Designing an antibody Fv against a Brachyspira DNA packaging protein

A helical phenylalanine is the landmark of this site on the target, a DNA packaging protein from Brachyspira. It belongs to a hydrophobic helical surface bordered by more polar loops. All the structures and effects described here are computed, from predicted complexes scored at their interfaces, and none is measured.

Target sequence: MMTNVVTLTEFKKFLNLEGIDYDDDILQLALDSAISYCNKVNETEYKRIDCPPEVKYAILGLATHYFESKTGEASQSEKVALEGVHRLLAIAREKFTL

Starting Fv: VH: QVQLQESGPGLVKPSETLSLTCTVSGFLVLFANWHWVRQAPGKGLEWLGVIYLFGGTNYNTPFTSRLTISVDTSKNQFSLKLSSVTAADTAVYYCARWLAGRYGHWGQGTLVTVSS VL: EIVLTQSPDFQSVTPKEKVTITCRASQSVGNKLHWYQQKPDQSPKLLIKHASTLASGIPSRFSGSGSGTDFTLTINSLEAEDAATYYCQQLYSNSRTFGQGTKLEIK

The two are predicted to dock like this:
Amino acid sequence: MMTNVVTLTEFKKFLNLEGIDYDDDILQLALDSAISYCNKVNETEYKRIDCPPEVKYAILGLATHYFESKTGEASQSEKVALEGVHRLLAIAREKFTL
Amino acid sequence: QVQLQESGPGLVKPSETLSLTCTVSGFLVLFANWHWVRQAPGKGLEWLGVIYLFGGTNYNTPFTSRLTISVDTSKNQFSLKLSSVTAADTAVYYCARWLAGRYGHWGQGTLVTVSS
Amino acid sequence: EIVLTQSPDFQSVTPKEKVTITCRASQSVGNKLHWYQQKPDQSPKLLIKHASTLASGIPSRFSGSGSGTDFTLTINSLEAEDAATYYCQQLYSNSRTFGQGTKLEIK
């Protein structure tokens, strides 16, 4: 098994959590769930070397939403979050032309 | 490192619209929840609202009819518009990033005075 | 709407003393309560998240406790730079209310 398309280290760097480890289990679960969702929607197992930037942002954004939902704070609806994720994933599918 | 800077007119006339912009550096505006908080002179903090990842909003109940928060991804900014202002809306306005409640980054604040 | 009531509104304190500030919520917020410090002419700074977790970079003399409706911020051995106004904030509901504030002054 090779490295995940987005690593926990990258996700934590993005969230400014470098050197803070006590949420790592929750962060990893959120990240894994987001990767699985985005791969399923686009029917692609994205790899680190060739993951489009919009897919990487979709993964990071969805993982962030999952992480905040798991903390139990008030958050936006999952429907609204997924609509944003789906817009990014659609760009990667190359099905939109102008 | 994440930095936030409020900008906008310091003086607004009653009944007009207060408009502020928060410029975000060191982080993409698409990937956080962005908040506006204000503080009237000599008073406590008052949460106004949030724009979530991908554009959902939630506004504090007294402001739901007057407040709009929006994002401009091309400029990496988010904005506040508060319509029909009165003297009660005079305050220091802060923009802020919250991420899981743990990681508040705040702007320095900008005073907006509502006066004729 | 969830109302947060802090006590006391104001306290004059001596360095090295232990200081206790309370926050009472009008209904349960679980552990979804934060504490902030605000010095004059500065933006607020997060001290404690989720009732008891110390924020990054905050000295260990600060601690938080409580759940449900009754919460406490404690400063063990007050230092001069701790003179500030302290706020609680609930994150349980979308309104995200703040308490009215507690001002600490030295001496």

HC and LC mark the antibody's heavy and light chains, and residues with neither label belong to the target. Numbering runs sequentially along each chain. The starting design is the current lead until a mutant replaces it, and each mutant is built on and compared with the current lead.

The first mutant is HC L53R, at a CDR-H2 leucine that lies against T64 and H65 and hydrogen bonds through its backbone to Q76. It is expected to hurt badly. No reliable pose emerges, so a poor fit for the long, charged arginine is only a guess.

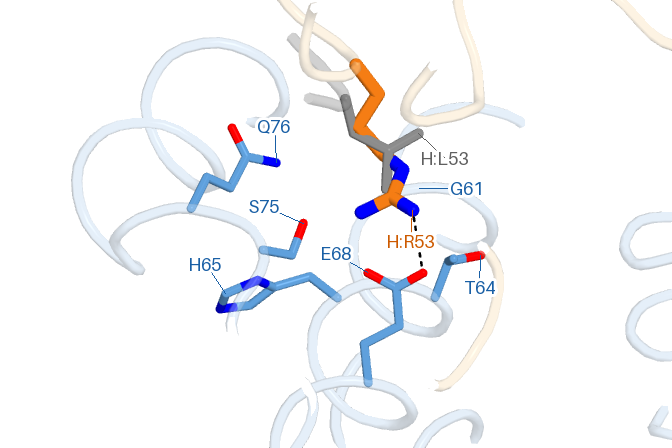
HC L53R near T64, H65 and Q76, with the old side chain gray, the new one orange and target residues blue. In every panel, a dashed line is a polar contact in that particular model; the text follows the consensus of the predictions, so the two can differ.

HC L28P and HC R102Q replace a leucine touching Y57 and an arginine that packs and hydrogen bonds with Y22. Little change is expected, and the current lead stays. Proline makes no lasting contact and glutamine just grazes L17, but a new hydrogen bond from HC R97 to the F14 backbone may compensate.

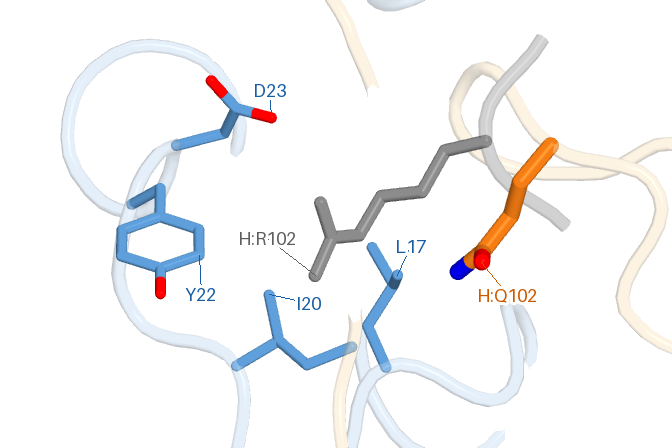
HC R102Q with target L17, I20, Y22 and D23.

HC L99V shortens a CDR-H3 side chain resting on L15, while LC R96K alters a CDR-L3 residue bonded to the A74 backbone. The pair is expected to help and becomes the current lead. Both contacts survive, HC F31 reaches L88, HC A100 meets L17, and HC R97 bonds to the F14 backbone. The smaller residues may let the loops settle closer, though neither can be credited alone.

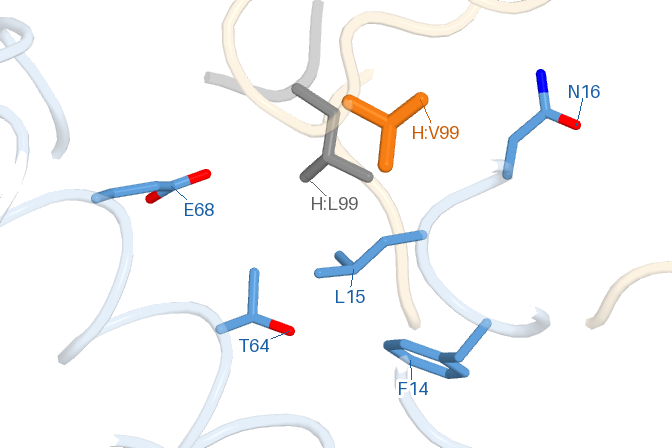
HC L99V with target F14, L15 and N16.

The next mutant combines LC K32R with the reversion LC K96R. LC K32 touches G72 and bonds to the T71 backbone, and LC K96 bonds to the A74 backbone. This is expected to hurt. The arginines preserve the G72 and A74 contacts but lose the T71 bond, suggesting that lysine's compact tip suits this loop better.

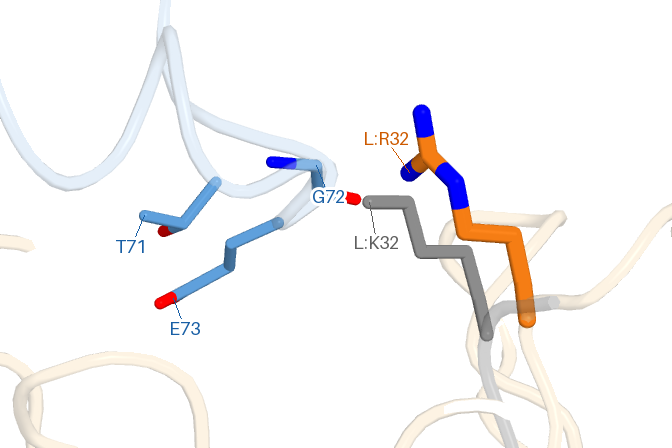
LC K32R with target T71, G72 and E73.

HC F31M swaps out a CDR-H1 ring that contacts F14, Y57 and L88. The substitution is expected to help and is carried forward. Methionine keeps F14 and Y57 and gives up L88, while LC N94 gains packing on S75. A flexible hydrophobic chain probably fits beside the two target aromatics more easily than a rigid ring.

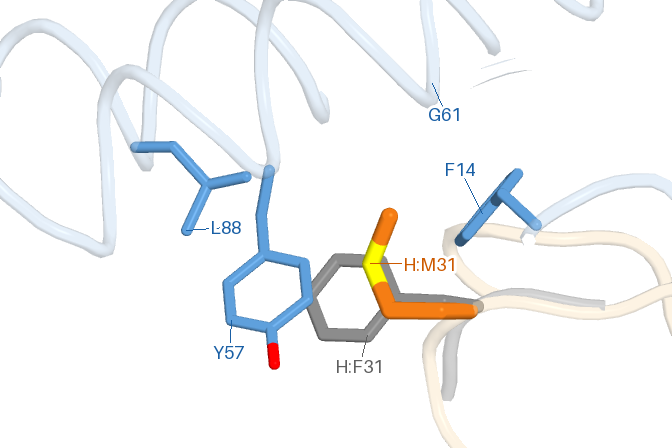
HC F31M with target F14, Y57, G61 and L88.

HC L53F enlarges the leucine that now sits on G61, its backbone still bonded to Q76. This is expected to hurt a great deal. The ring lies against Q76 and A81 without that bond, and neighboring HC F54 loses G61 and V85. Despite new CDR-H3 contacts, the bulk seems to pry CDR-H2 away from the helices.

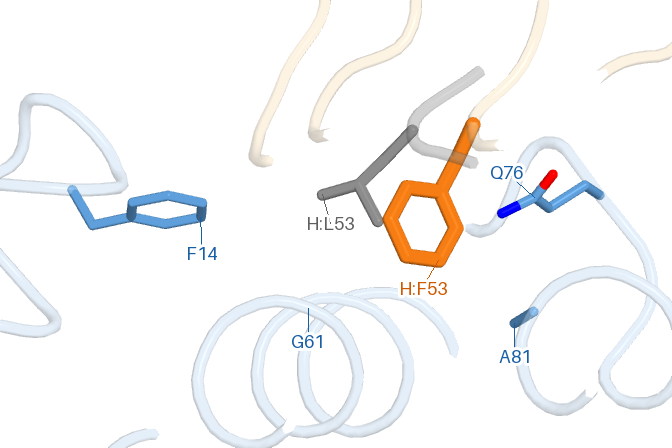
HC L53F with target G61, Q76 and A81.

With HC L28Y, a tyrosine replaces the leucine on Y57. The expected effect is neutral, so leucine stays. Tyrosine covers the same residue and LC K32 loses its G72 contact, so the larger ring apparently adds little.

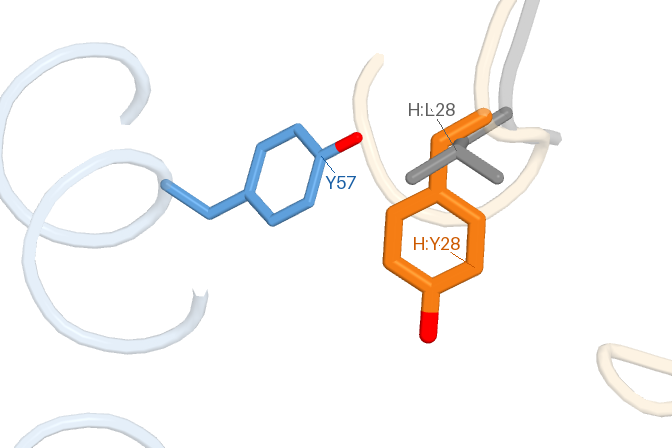
HC L28Y with target Y57.

HC L53S puts a small polar residue where leucine contacts G61 and Q76. It is expected to hurt severely. Serine only brushes Q76, the pose shifts, HC F54 leaves G61 and A81, and HC N33 loses its hydrogen bond to E68. CDR-H3 gains hydrogen bonds, but leucine's particular size and shape seem necessary to seat CDR-H2.

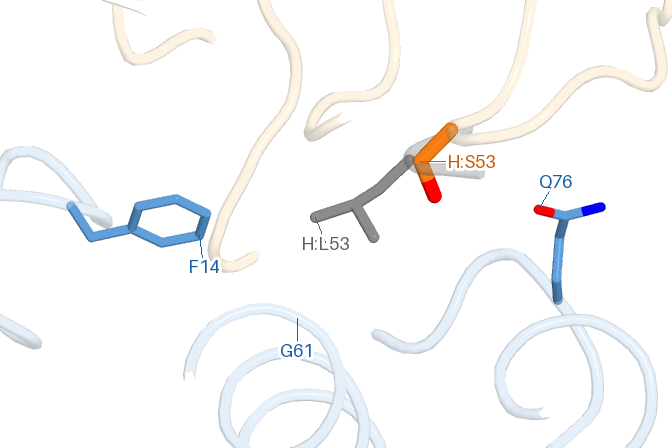
HC L53S with target F14, G61 and Q76.

HC V99L restores leucine at the L15 contact, alongside LC L91V at a residue that skims A74. Together they are expected to hurt considerably. HC L99 touches L15 and N16, LC V91 grazes E73, and LC T53 picks up Y22. These contacts do not explain the drop, and either substitution could be responsible.

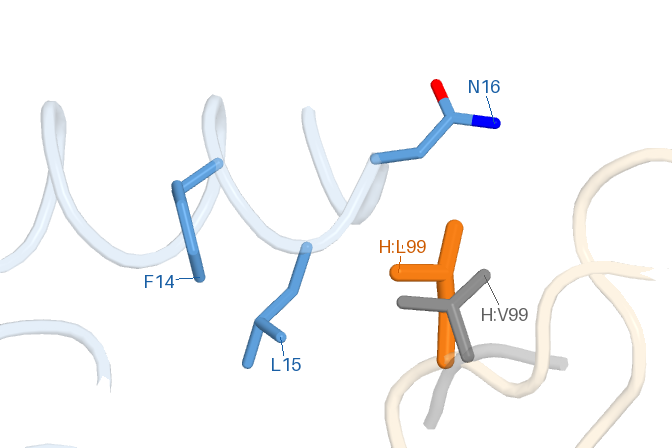
HC V99L with target F14, L15 and N16.

HC L28F changes the Y57 contact, and LC Y92E replaces a tyrosine lightly touching A74. The mutant is expected to hurt. Phenylalanine retains Y57, but glutamate finds no stable partner. LC K32 moves its bond from T71 to G72, and packing is lost between HC W98 and E73 and between LC N94 and A74. Added negative charge near E73 may be unsettling this region.

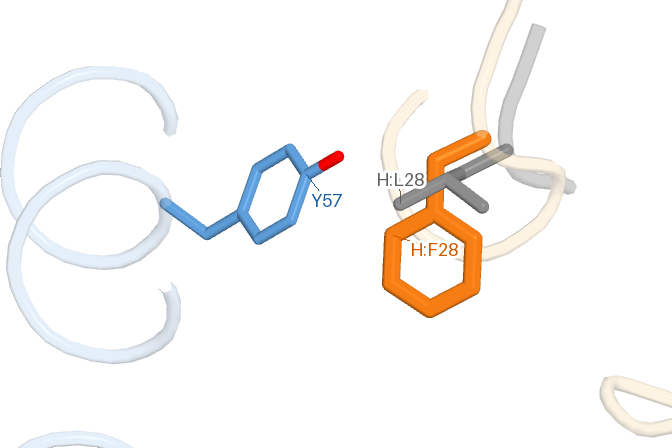
HC L28F with target Y57.

HC G56W adds a large ring where glycine skims Q76 and V80, and LC K96L replaces the lysine bonded to A74. The combination is expected to hurt sharply. Tryptophan packs against V80, but HC L53 and HC F54 both leave G61, HC N33 loses E68, and the A74 bond disappears. Crowding in CDR-H2 and the missing donor are both plausible causes.

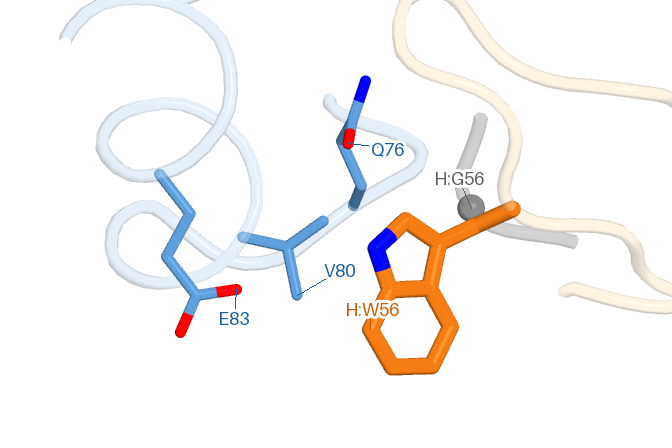
HC G56W with target Q76, V80 and E83.

Two aromatics grow in HC F27Y plus HC Y52W, the first resting on F14 and the second on S75 and Q76. This is expected to hurt greatly. Both keep their partners, and the tyrosine even adds a bond to the F14 backbone, so the contacts leave the result unexplained.

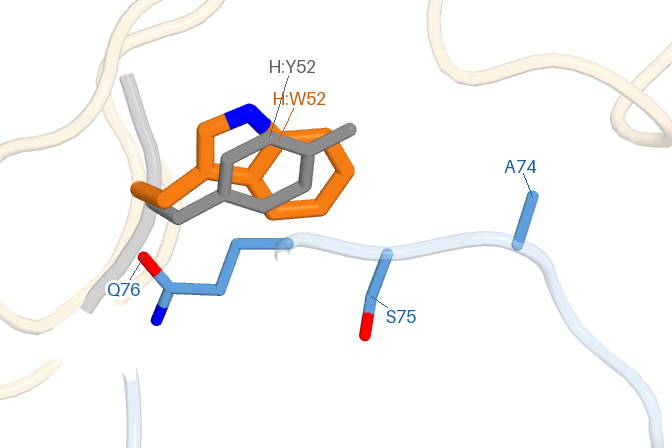
HC Y52W with target A74, S75 and Q76.

HC V99N makes the residue on L15 polar, while LC Y92V shrinks the one grazing A74. These substitutions are expected to hurt. Asparagine still touches L15 and bonds to its backbone, and valine still grazes A74, but LC N94 lets go of S75. That loss may matter, as may the cost of stripping water from an amide beside a leucine.

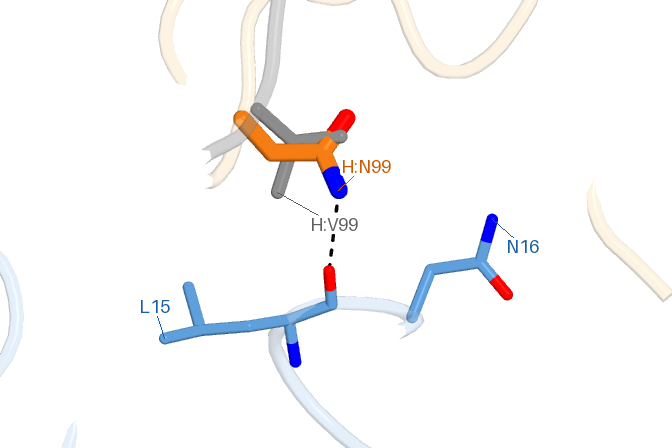
HC V99N with target L15 and N16.

LC N94K replaces a CDR-L3 asparagine that lies along A74 and S75 and bonds to the S75 backbone. It is expected to help, and this mutant becomes the current lead. Lysine keeps the packing without the bond, LC K96 gains a salt bridge to E73, and HC L53 adds T64. The benefit may be indirect, and extra positive charge could also suit the nearby glutamate.

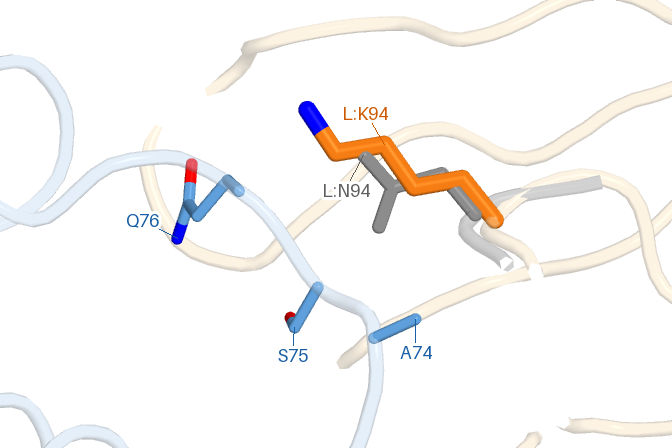
LC N94K with target A74, S75 and Q76.

HC N33D puts an acid in place of the amide bonded to E68, and HC G56S alters the glycine near Q76 and V80. The pair is expected to hurt heavily. Aspartate bonds to S75 instead, and serine hardly reaches Q76. HC L53 loses G61 and T64, and HC F54 loses G61. Repulsion from E68 is plausible, although both mutants that replace HC G56 also disturb the G61 packing.

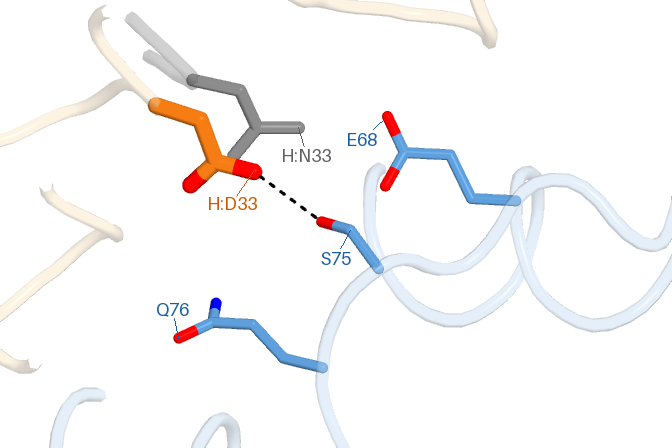
HC N33D with target E68, S75 and Q76.

HC L53D replaces the leucine contacting G61, T64 and Q76, and LC K32S shortens the lysine bonded to T71. This is expected to hurt badly. The prediction gives no trustworthy pose to inspect. Burying a carboxylate would probably be costly, but the serine may contribute too.

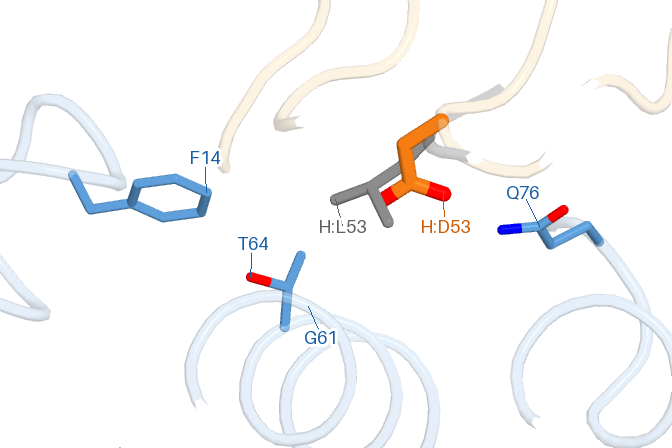
HC L53D laid onto the earlier design's pose, with target G61, T64 and Q76.

HC M31F returns phenylalanine to the position where methionine touches F14 and Y57. The reversion is expected to hurt a lot. The ring regains L88, but HC L53 loses T64 and the salt bridge from LC K96 to E73 breaks. One extra local contact seems to come at the expense of fit elsewhere.

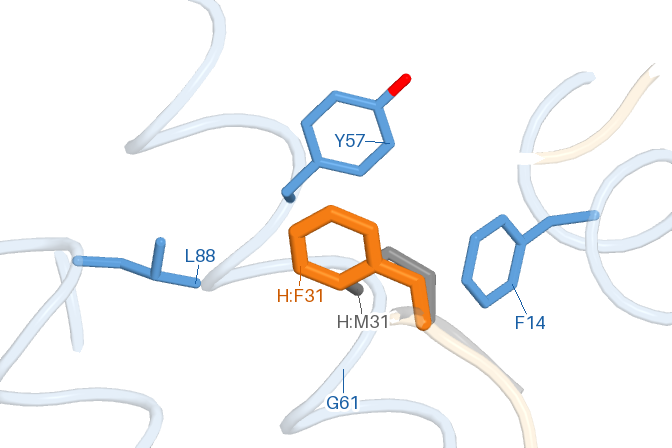
HC M31F with target F14, Y57, G61 and L88.

The best design overall carries HC F31M, HC L99V, LC N94K and LC R96K. It is predicted to be far better than the start, and its interface is modelled with confidence.

Final Fv: VH: QVQLQESGPGLVKPSETLSLTCTVSGFLVLMANWHWVRQAPGKGLEWLGVIYLFGGTNYNTPFTSRLTISVDTSKNQFSLKLSSVTAADTAVYYCARWVAGRYGHWGQGTLVTVSS VL: EIVLTQSPDFQSVTPKEKVTITCRASQSVGNKLHWYQQKPDQSPKLLIKHASTLASGIPSRFSGSGSGTDFTLTINSLEAEDAATYYCQQLYSKSKTFGQGTKLEIK

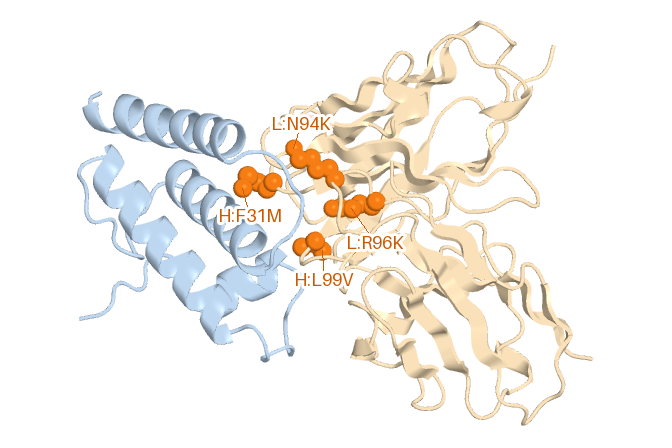
The final complex, with the target pale blue, the antibody pale orange and side chains that differ from the start as orange spheres.

On the target's helices, the predictions favor closely fitted hydrophobic side chains. Keep HC L53 over G61 and T64, since every mutant replacing it fares far worse, and keep HC F54 seated against G61, A81, G84, V85 and L88. Flexible HC M31 is preferred to phenylalanine beside F14 and Y57. Compact HC V99 appears to suit L15, though it is only tested in pairs.

At the polar contacts, the predictions favor neutral HC N33 facing E68 and lysines along the loop from T71 to S75: LC K32, LC K94 and LC K96. Of these, only LC K94 is tested alone. HC L28 tolerates some variety without gain. With the caution that paired substitutions share the blame, avoid acids near E68 and E73, side chains at HC G56, and enlarging HC F27 and HC Y52 together. Above all, avoid gaining a contact at the cost of lifting CDR-H2 off G61.